# A nanobody against the manganese transport regulator MntR

The starting design is a 122-residue nanobody directed at MntR from Eubacteriales. Every structure and binding effect described here is computed, not measured.

Target: MKIYALGADYLEAVLVLQKKKGMVRSVDLARHMGFSKPSISHAVGVLKNGGFLTVDEDGYLHLTEDEREVAEKIYEKYIESQG

Starting nanobody: QVQLQESGGGSVQAGGSLTLSCAASGYTESIHAMGWFRQAPGKENEGVAAITIRSGRTTYADSVKGRFTISRDNAKDTVYLRMNSLKPEDTAIYYCASYVIDLDVVLLYIYWGQGTQVTVSS

In silico complex, binder last:
């Protein structure tokens, strides 16, 4: 049994960027999170393979509806903790 | 915390079919998605297919679209990969994977099984 862990805040980051910019690419995600391009590429691949997001022909990232709900829950936790 | 047991691997001739299954046990209530990865000798892991537990949305690698079908038995916490029109390049160890989101620590965990060998001869 092997276990791999990834920050689930990648989903929240895509949601936030989509709200700000409308269209999100891996480079936007790298700049937003302050991570390297290889790290972002790896994370996007993991999320794509699991069905959490799609990458269109132009390279734009799209959360699926179930994953948008998860991203919103993560965002709400951050807002609640600032109260 | 999640255990995965793959089965259904074996040897077939090109053009043949196989169905893999993966049974999940343990903390299965927290599984968000299940899927399959494969690794051929000397190659990197490749995502093959995944299905989300709540909505049943499926995702496939381009190399298997139209040939492979992922499905889920909700009652058994089991996913299946039906592989049709198999090619020698499909030869690999196939790993079941489960994706678990833990909102308390904001982590995505991926649990992988031990793998099952699929061999496609020409």
């Amino acid at each position: 049994m092997k276990i791999y862990a990834l920050g689930a805040d990648y989903l929240e980051a895509v949601l936030v960027l989509q709200k700000k910019k409308g269209m999100v690419r891996s480079v936007d995600l790298a700049r937003h999170m302050g991570f390297s391009k290889p790290s972002i590429s790896h994370a996007v691949g993991v999320l794509k393979n699991g069905g959490f997001l799609t990458v269109d022909e132009d390279g734009y990232l799209h959360l699926t509806e179930d994953e948008r709900e998860v991203a919103e829950k993560i965002y709400e936790k951050y807002i609640e903790s600032q109260g | 915390q999640v255990q995965l047991q793959e089965s259904g691997g074996g040897s077939v001739q090109a053009g043949g079919s196989l169905t893999l299954s993966c049974a999940a046990s343990g903390y299965t209530e927290s599984i968000h998605a299940m899927g399959w990865f494969r690794q051929a000798p000397g190659k990197e892991n490749e995502g093959v297919a995944a299905i989300t537990i709540r909505s049943g949305r499926t995702t496939y690698a381009d190399s298997v679209k139209g040939r492979f079908t992922i499905s889920r038995d909700n009652a058994k916490d089991t996913v299946y990969l039906r592989m049709n029109s198999l090619k020698p390049e499909d030869t690999a160890i196939y790993y079941c994977a489960s994706y678990v989101i833990d909102l308390d620590v904001v982590l995505l965990y991926i649990y992988w099984g031990q793998g099952t060998q699929v061999t496609v001869s020409s």

Residues are numbered sequentially along each chain, not by an antibody scheme. The binder's CDR3 runs alongside a target strand, with V106, L108, I110 and framework W112 making backbone hydrogen bonds to target A8, L6, Y4 and K2. Binder H32, Y99, I101 and L108 surround target F52, while CDR2 faces the acidic target residues D66, E67 and E69.

Each variant changes the template, the best design so far.

## L107Y and Y111W

All told, this variant is predicted to bind more weakly. In the template's CDR3, L107 only grazes the target strand and Y111 rests on target I3. The bulkier pair cannot be placed reliably, so contacts offer no explanation. The template stands.

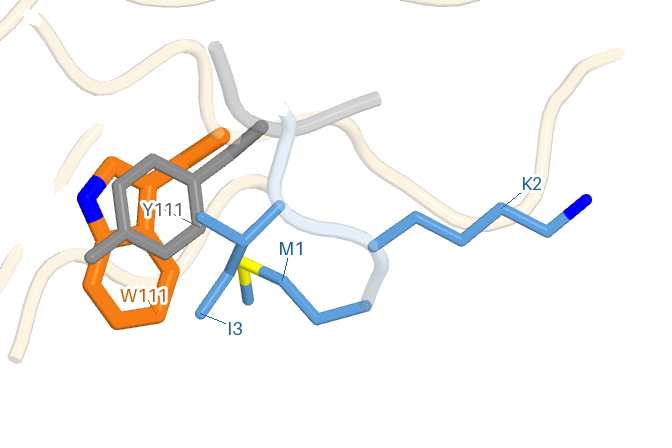
Y111W beside target M1, K2 and I3, with the old side chain gray, the new one orange and target residues blue. Dashes in these pictures mark polar contacts in a single prediction; the text follows the consensus of the predictions, so the two can differ.

## R57L and Y99V

Predicted recognition of the target is far poorer. Binder R57 and Y99 hydrogen-bond to the backbone of target G51 and G50, which leucine and valine side chains cannot do. That may matter, though the variant's pose is uncertain. Both changes are dropped.

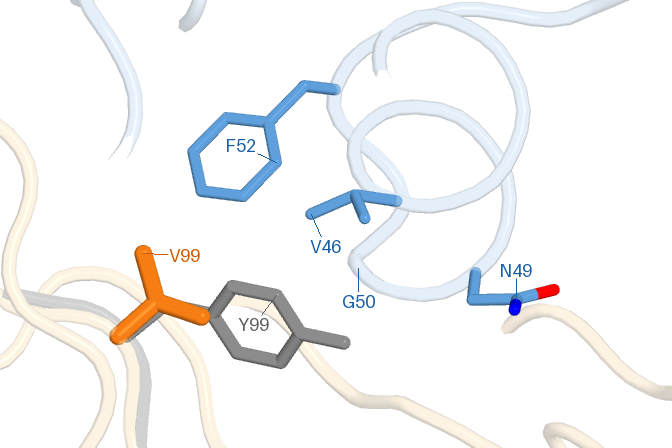
Y99V, laid onto the template's pose, with target V46, N49, G50 and F52.

## T52S and L108M

With these changes, computed binding is about flat. S52 in CDR2 gains a hydrogen bond to target D66. M108 keeps its backbone bond and its contact with target F52, but trades side-chain packing against L6 for L47. Neither is retained.

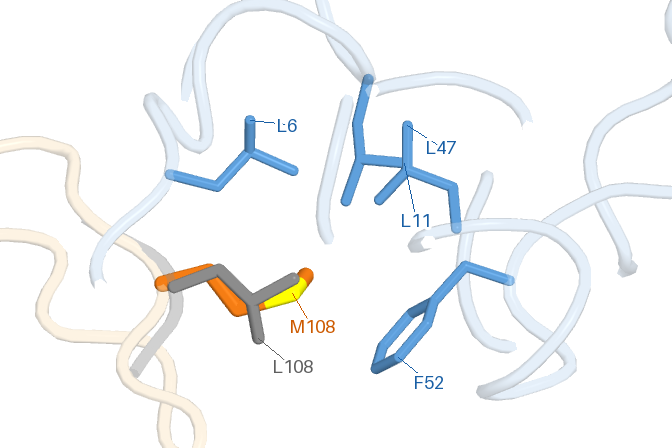
L108M among target L6, L11, L47 and F52.

## A50T and T52Q

This pair boosts predicted affinity. Binder residue 50 meets target G50 either way. Where T52 hardly reaches the acidic patch, the longer Q52 lies against target D66 and hydrogen-bonds to E67, plausibly outweighing the loss of binder Y99's hydrogen bond. The variant becomes the template.

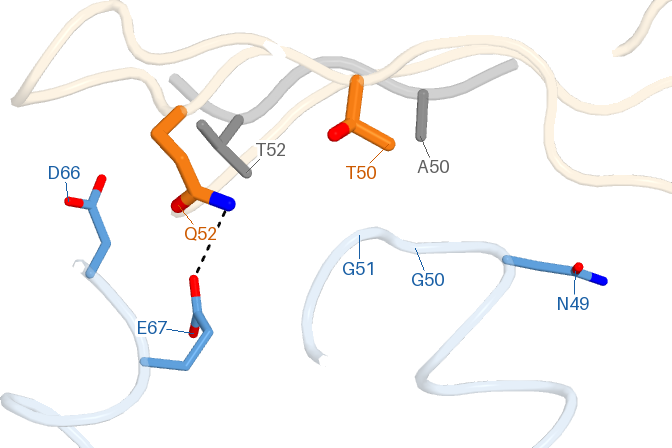
T52Q and A50T with target G50, G51, D66 and E67.

## L103Y, V105T and L108I

With these CDR3 changes in place, modelled binding rises. L103 touches target K73 and I74; the broader Y103 also covers V70 and K77. I108 adds target A8 to its F52 contact, and residue 105 makes no lasting contact either way. Binder D104 gains a salt bridge to target K77. Wider coverage of the helix may help, and all three changes carry forward.

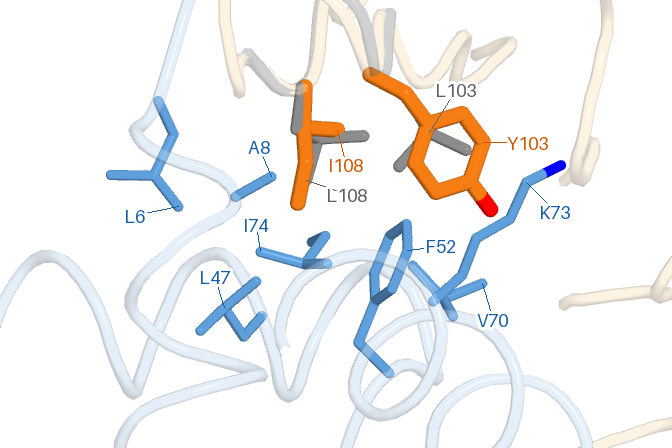
L108I and L103Y with target A8, F52, V70, K73 and I74.

## S55Y and Y111V

The model suggests that this pair leaves affinity about where it was. Binder Y55 exchanges serine's hydrogen bond to target D66 for one to E69, while lying against D66. V111 keeps target I3 and adds M1. The template stays.

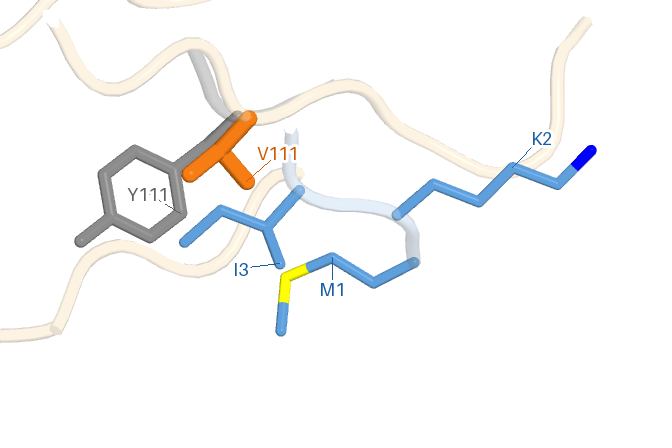
Y111V beside target M1, K2 and I3.

## I101L and L107V

Overall, this variant is expected to bind far more weakly. Binder residue 101 still touches target V70, V107 gains A5, and binder Q3 loses target M1. Such small shifts do not explain the drop. Both changes are discarded.

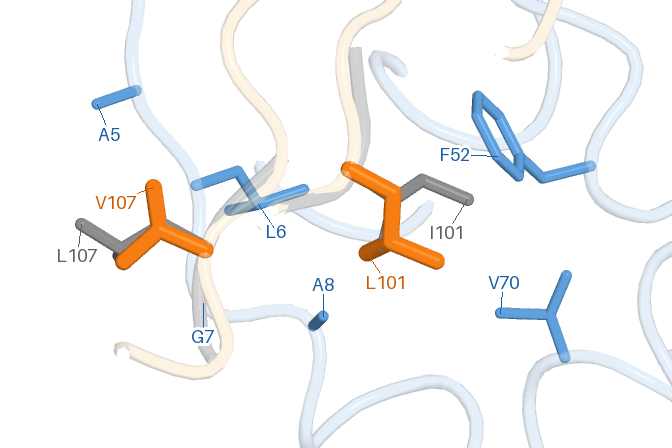
L107V and I101L with target A5, L6, F52 and V70.

## Y103R and I108V

Here computed recognition is much poorer, and no reliable pose emerges. Arginine would replace the binder's ring with a positive charge near target K73 and K77, and valine would offer target F52 less surface. Either could be costly, and neither is kept.

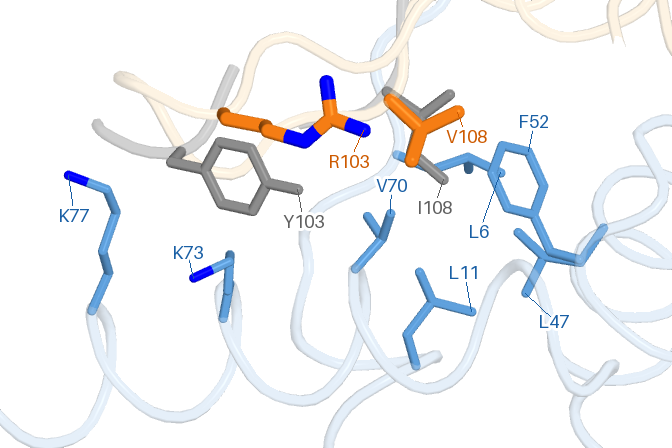
I108V and Y103R with target F52, V70, K73 and K77.

## V106A and I108L

Predicted binding is down against the template. Both binder positions keep their backbone bonds, but A106 loses valine's packing against target A8 and D9, and L108 shifts from A8 to L6. Thinner cover around A8 may be responsible. The template stands.

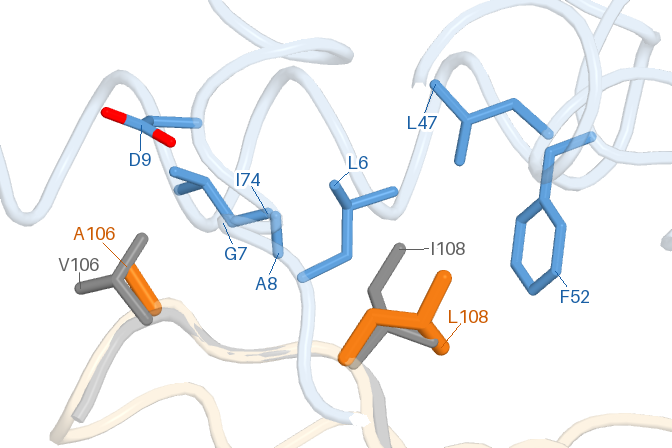
I108L and V106A with target L6, A8, D9 and F52.

## H32N, R57S and D104W

These changes severely compromise predicted affinity. In CDR1, N32 loses histidine's contacts with target F52 and E67. S57 gives up salt bridges to target D66 and E67, and W104 the one to K77. Losing so many polar partners probably explains the result. None is retained.

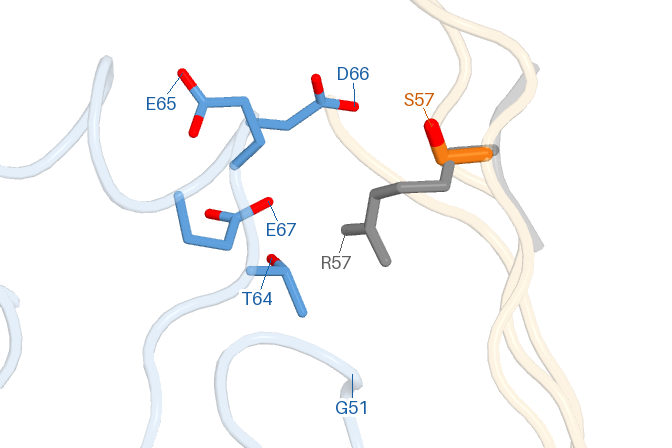
R57S near target T64, D66 and E67.

## T50A and V106R

With this pair in place, computed binding rises. The restored A50 still meets target G50. R106 keeps the backbone bond to target A8 and trades valine's local packing for a salt bridge to E12 and contact with K77 and Y78. Its reach and charge are the likelier cause, though the changes come together. This is the new template.

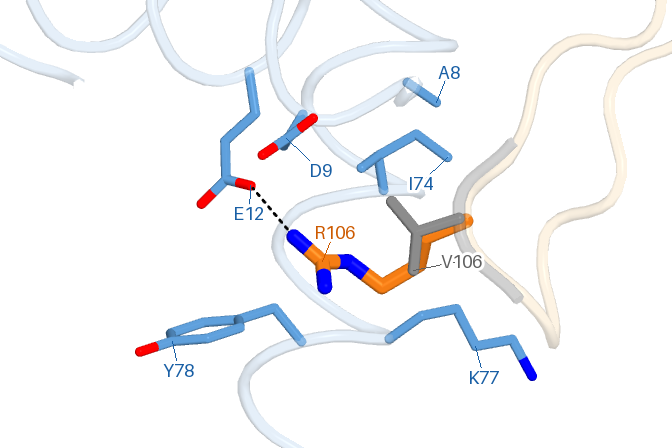
V106R with target A8, E12, K77 and Y78.

## Q52T, R106V and I108L

The model puts affinity far lower after these three reversions. T52 loses the hydrogen bond to target E67, V106 loses the E12 salt bridge, and L108 exchanges A8 and L11 for L6. The result fits the earlier gains without separating their causes. The template is unchanged.

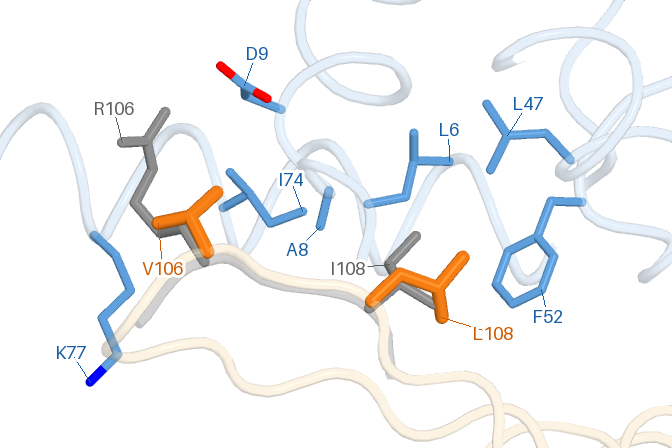
I108L and R106V with target L6, A8, D9, F52 and K77.

## T59R and Y103I

On balance, this variant is predicted to bind much more weakly. R59 in CDR2 gains a hydrogen bond to the backbone of target K48, but I103 no longer reaches target V70, and binder Q52 leaves E67 for the G50–G51 backbone. The new bonds apparently do not compensate. Both changes are dropped.

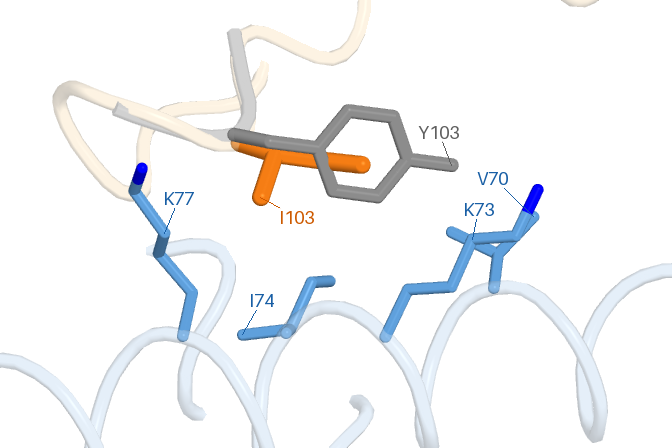
Y103I against target V70, K73, I74 and K77.

## R57H and R106N

Modelled recognition is far poorer without these two arginines. H57 loses target T64 and the D66 salt bridge, while N106 retains only its backbone bond. The shorter, largely neutral side chains seem ill suited to these acidic sites. The template stays.

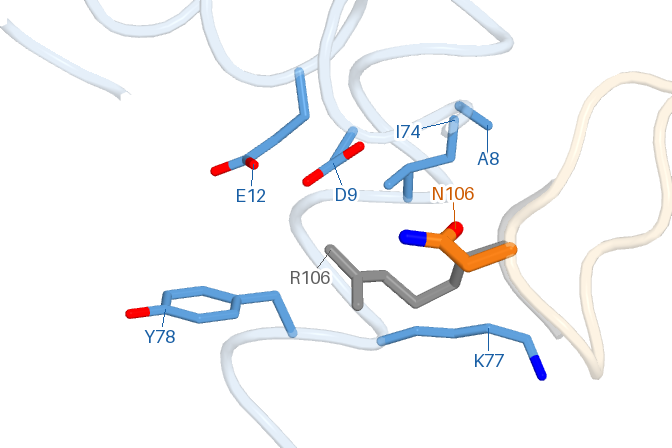
R106N with target A8, E12, K77 and Y78.

## H32K and Q52T

Computed binding is sharply down. K32 still touches target F52 and T52 target G51, but both lose their hydrogen bonds to E67, and binder R57 loses its salt bridge. Added positive charge apparently cannot replace well-placed hydrogen bonds. Neither change is kept.

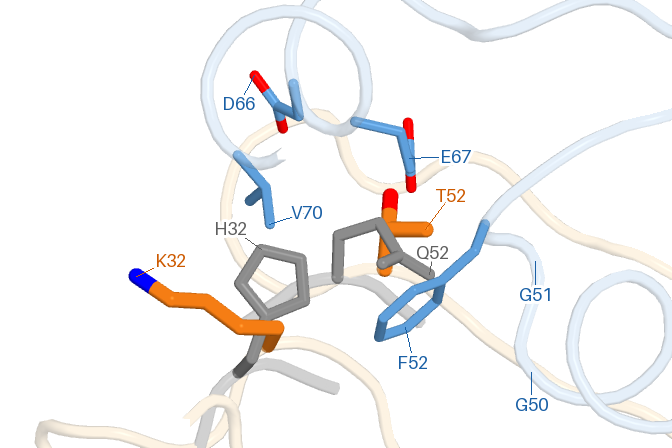
Q52T and H32K with target G51, F52, D66 and E67.

## Q52D, S55D and Y111W

This trio greatly compromises predicted affinity. Binder residues that hydrogen-bond to target E67 and D66 become carboxylates beside those same acids, so repulsion is the likely cause. W111 keeps target I3 and adds M1. All three are discarded.

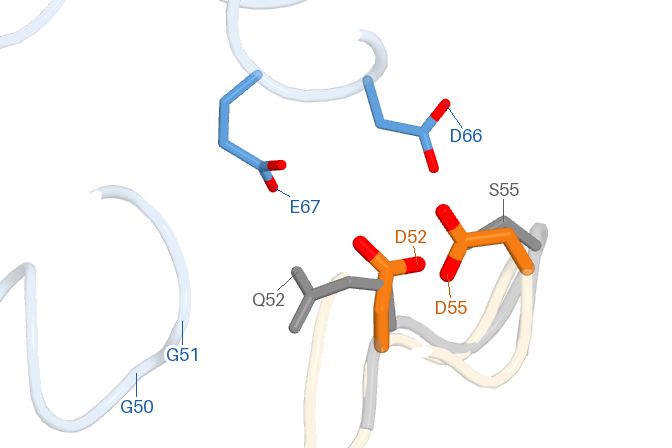
Q52D and S55D facing target D66 and E67.

## Y99W and I108Q

With these changes in place, expected binding falls steeply. W99 adds contact with target N49 and a hydrogen bond to the V46 backbone, but binder H32 loses target E67. Q108 keeps its backbone bond yet loses packing against target A8, L11 and F52, suggesting that a polar amide suits this nonpolar site poorly. The template stands.

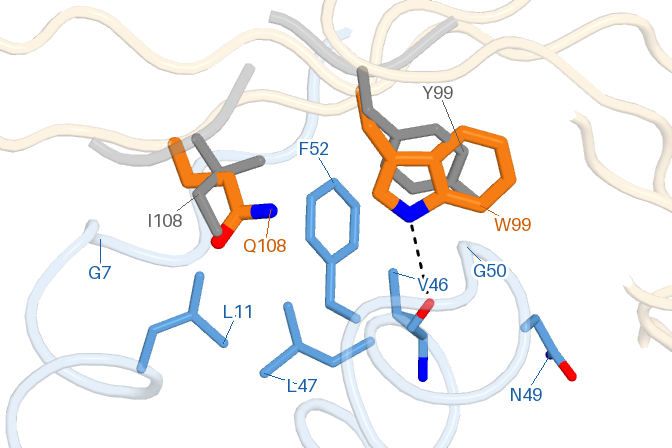
I108Q and Y99W with target L11, V46, N49 and F52.

## What the target wants

The best design is the template made by T50A and V106R. It differs from the start by T52Q, L103Y, V105T, V106R and L108I, and is predicted to bind far better, with a confidently modelled interface.

Final nanobody: QVQLQESGGGSVQAGGSLTLSCAASGYTESIHAMGWFRQAPGKENEGVAAIQIRSGRTTYADSVKGRFTISRDNAKDTVYLRMNSLKPEDTAIYYCASYVIDYDTRLIYIYWGQGTQVTVSS

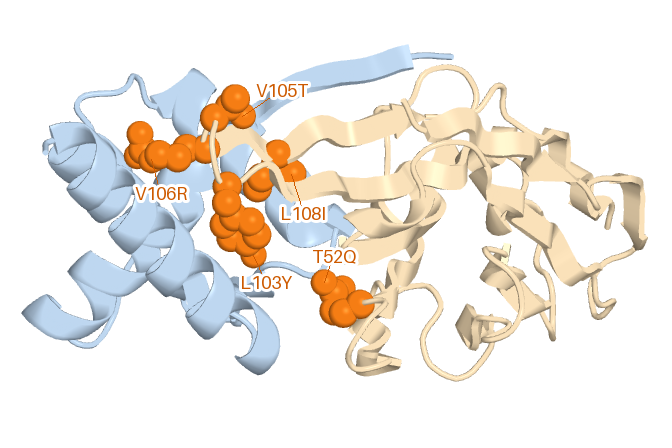
The final complex, with the target pale blue, the binder pale orange and side chains that differ from the start as orange spheres.

The predictions favor a binder whose residues 106, 108, 110 and 112 pair through their backbone with the target's first strand. Around target F52 they favor nonpolar or aromatic side chains: I108, I101 and Y99. Along the helix bearing target V70 to K77, they favor a broad ring at binder 103 and an acid at 104, with a long, positive R106 reaching target E12.

At target D66 and E67, the favored partners are hydrogen-bond donors and a cation: binder H32, Q52, S55 and R57. Binder positions 55 and 111 appear to allow some variety.

The predictions argue against acids facing that patch, shorter side chains at binder 57, 103 or 106, and a polar one at 108. Because the changes come in groups, each single-position preference remains an inference.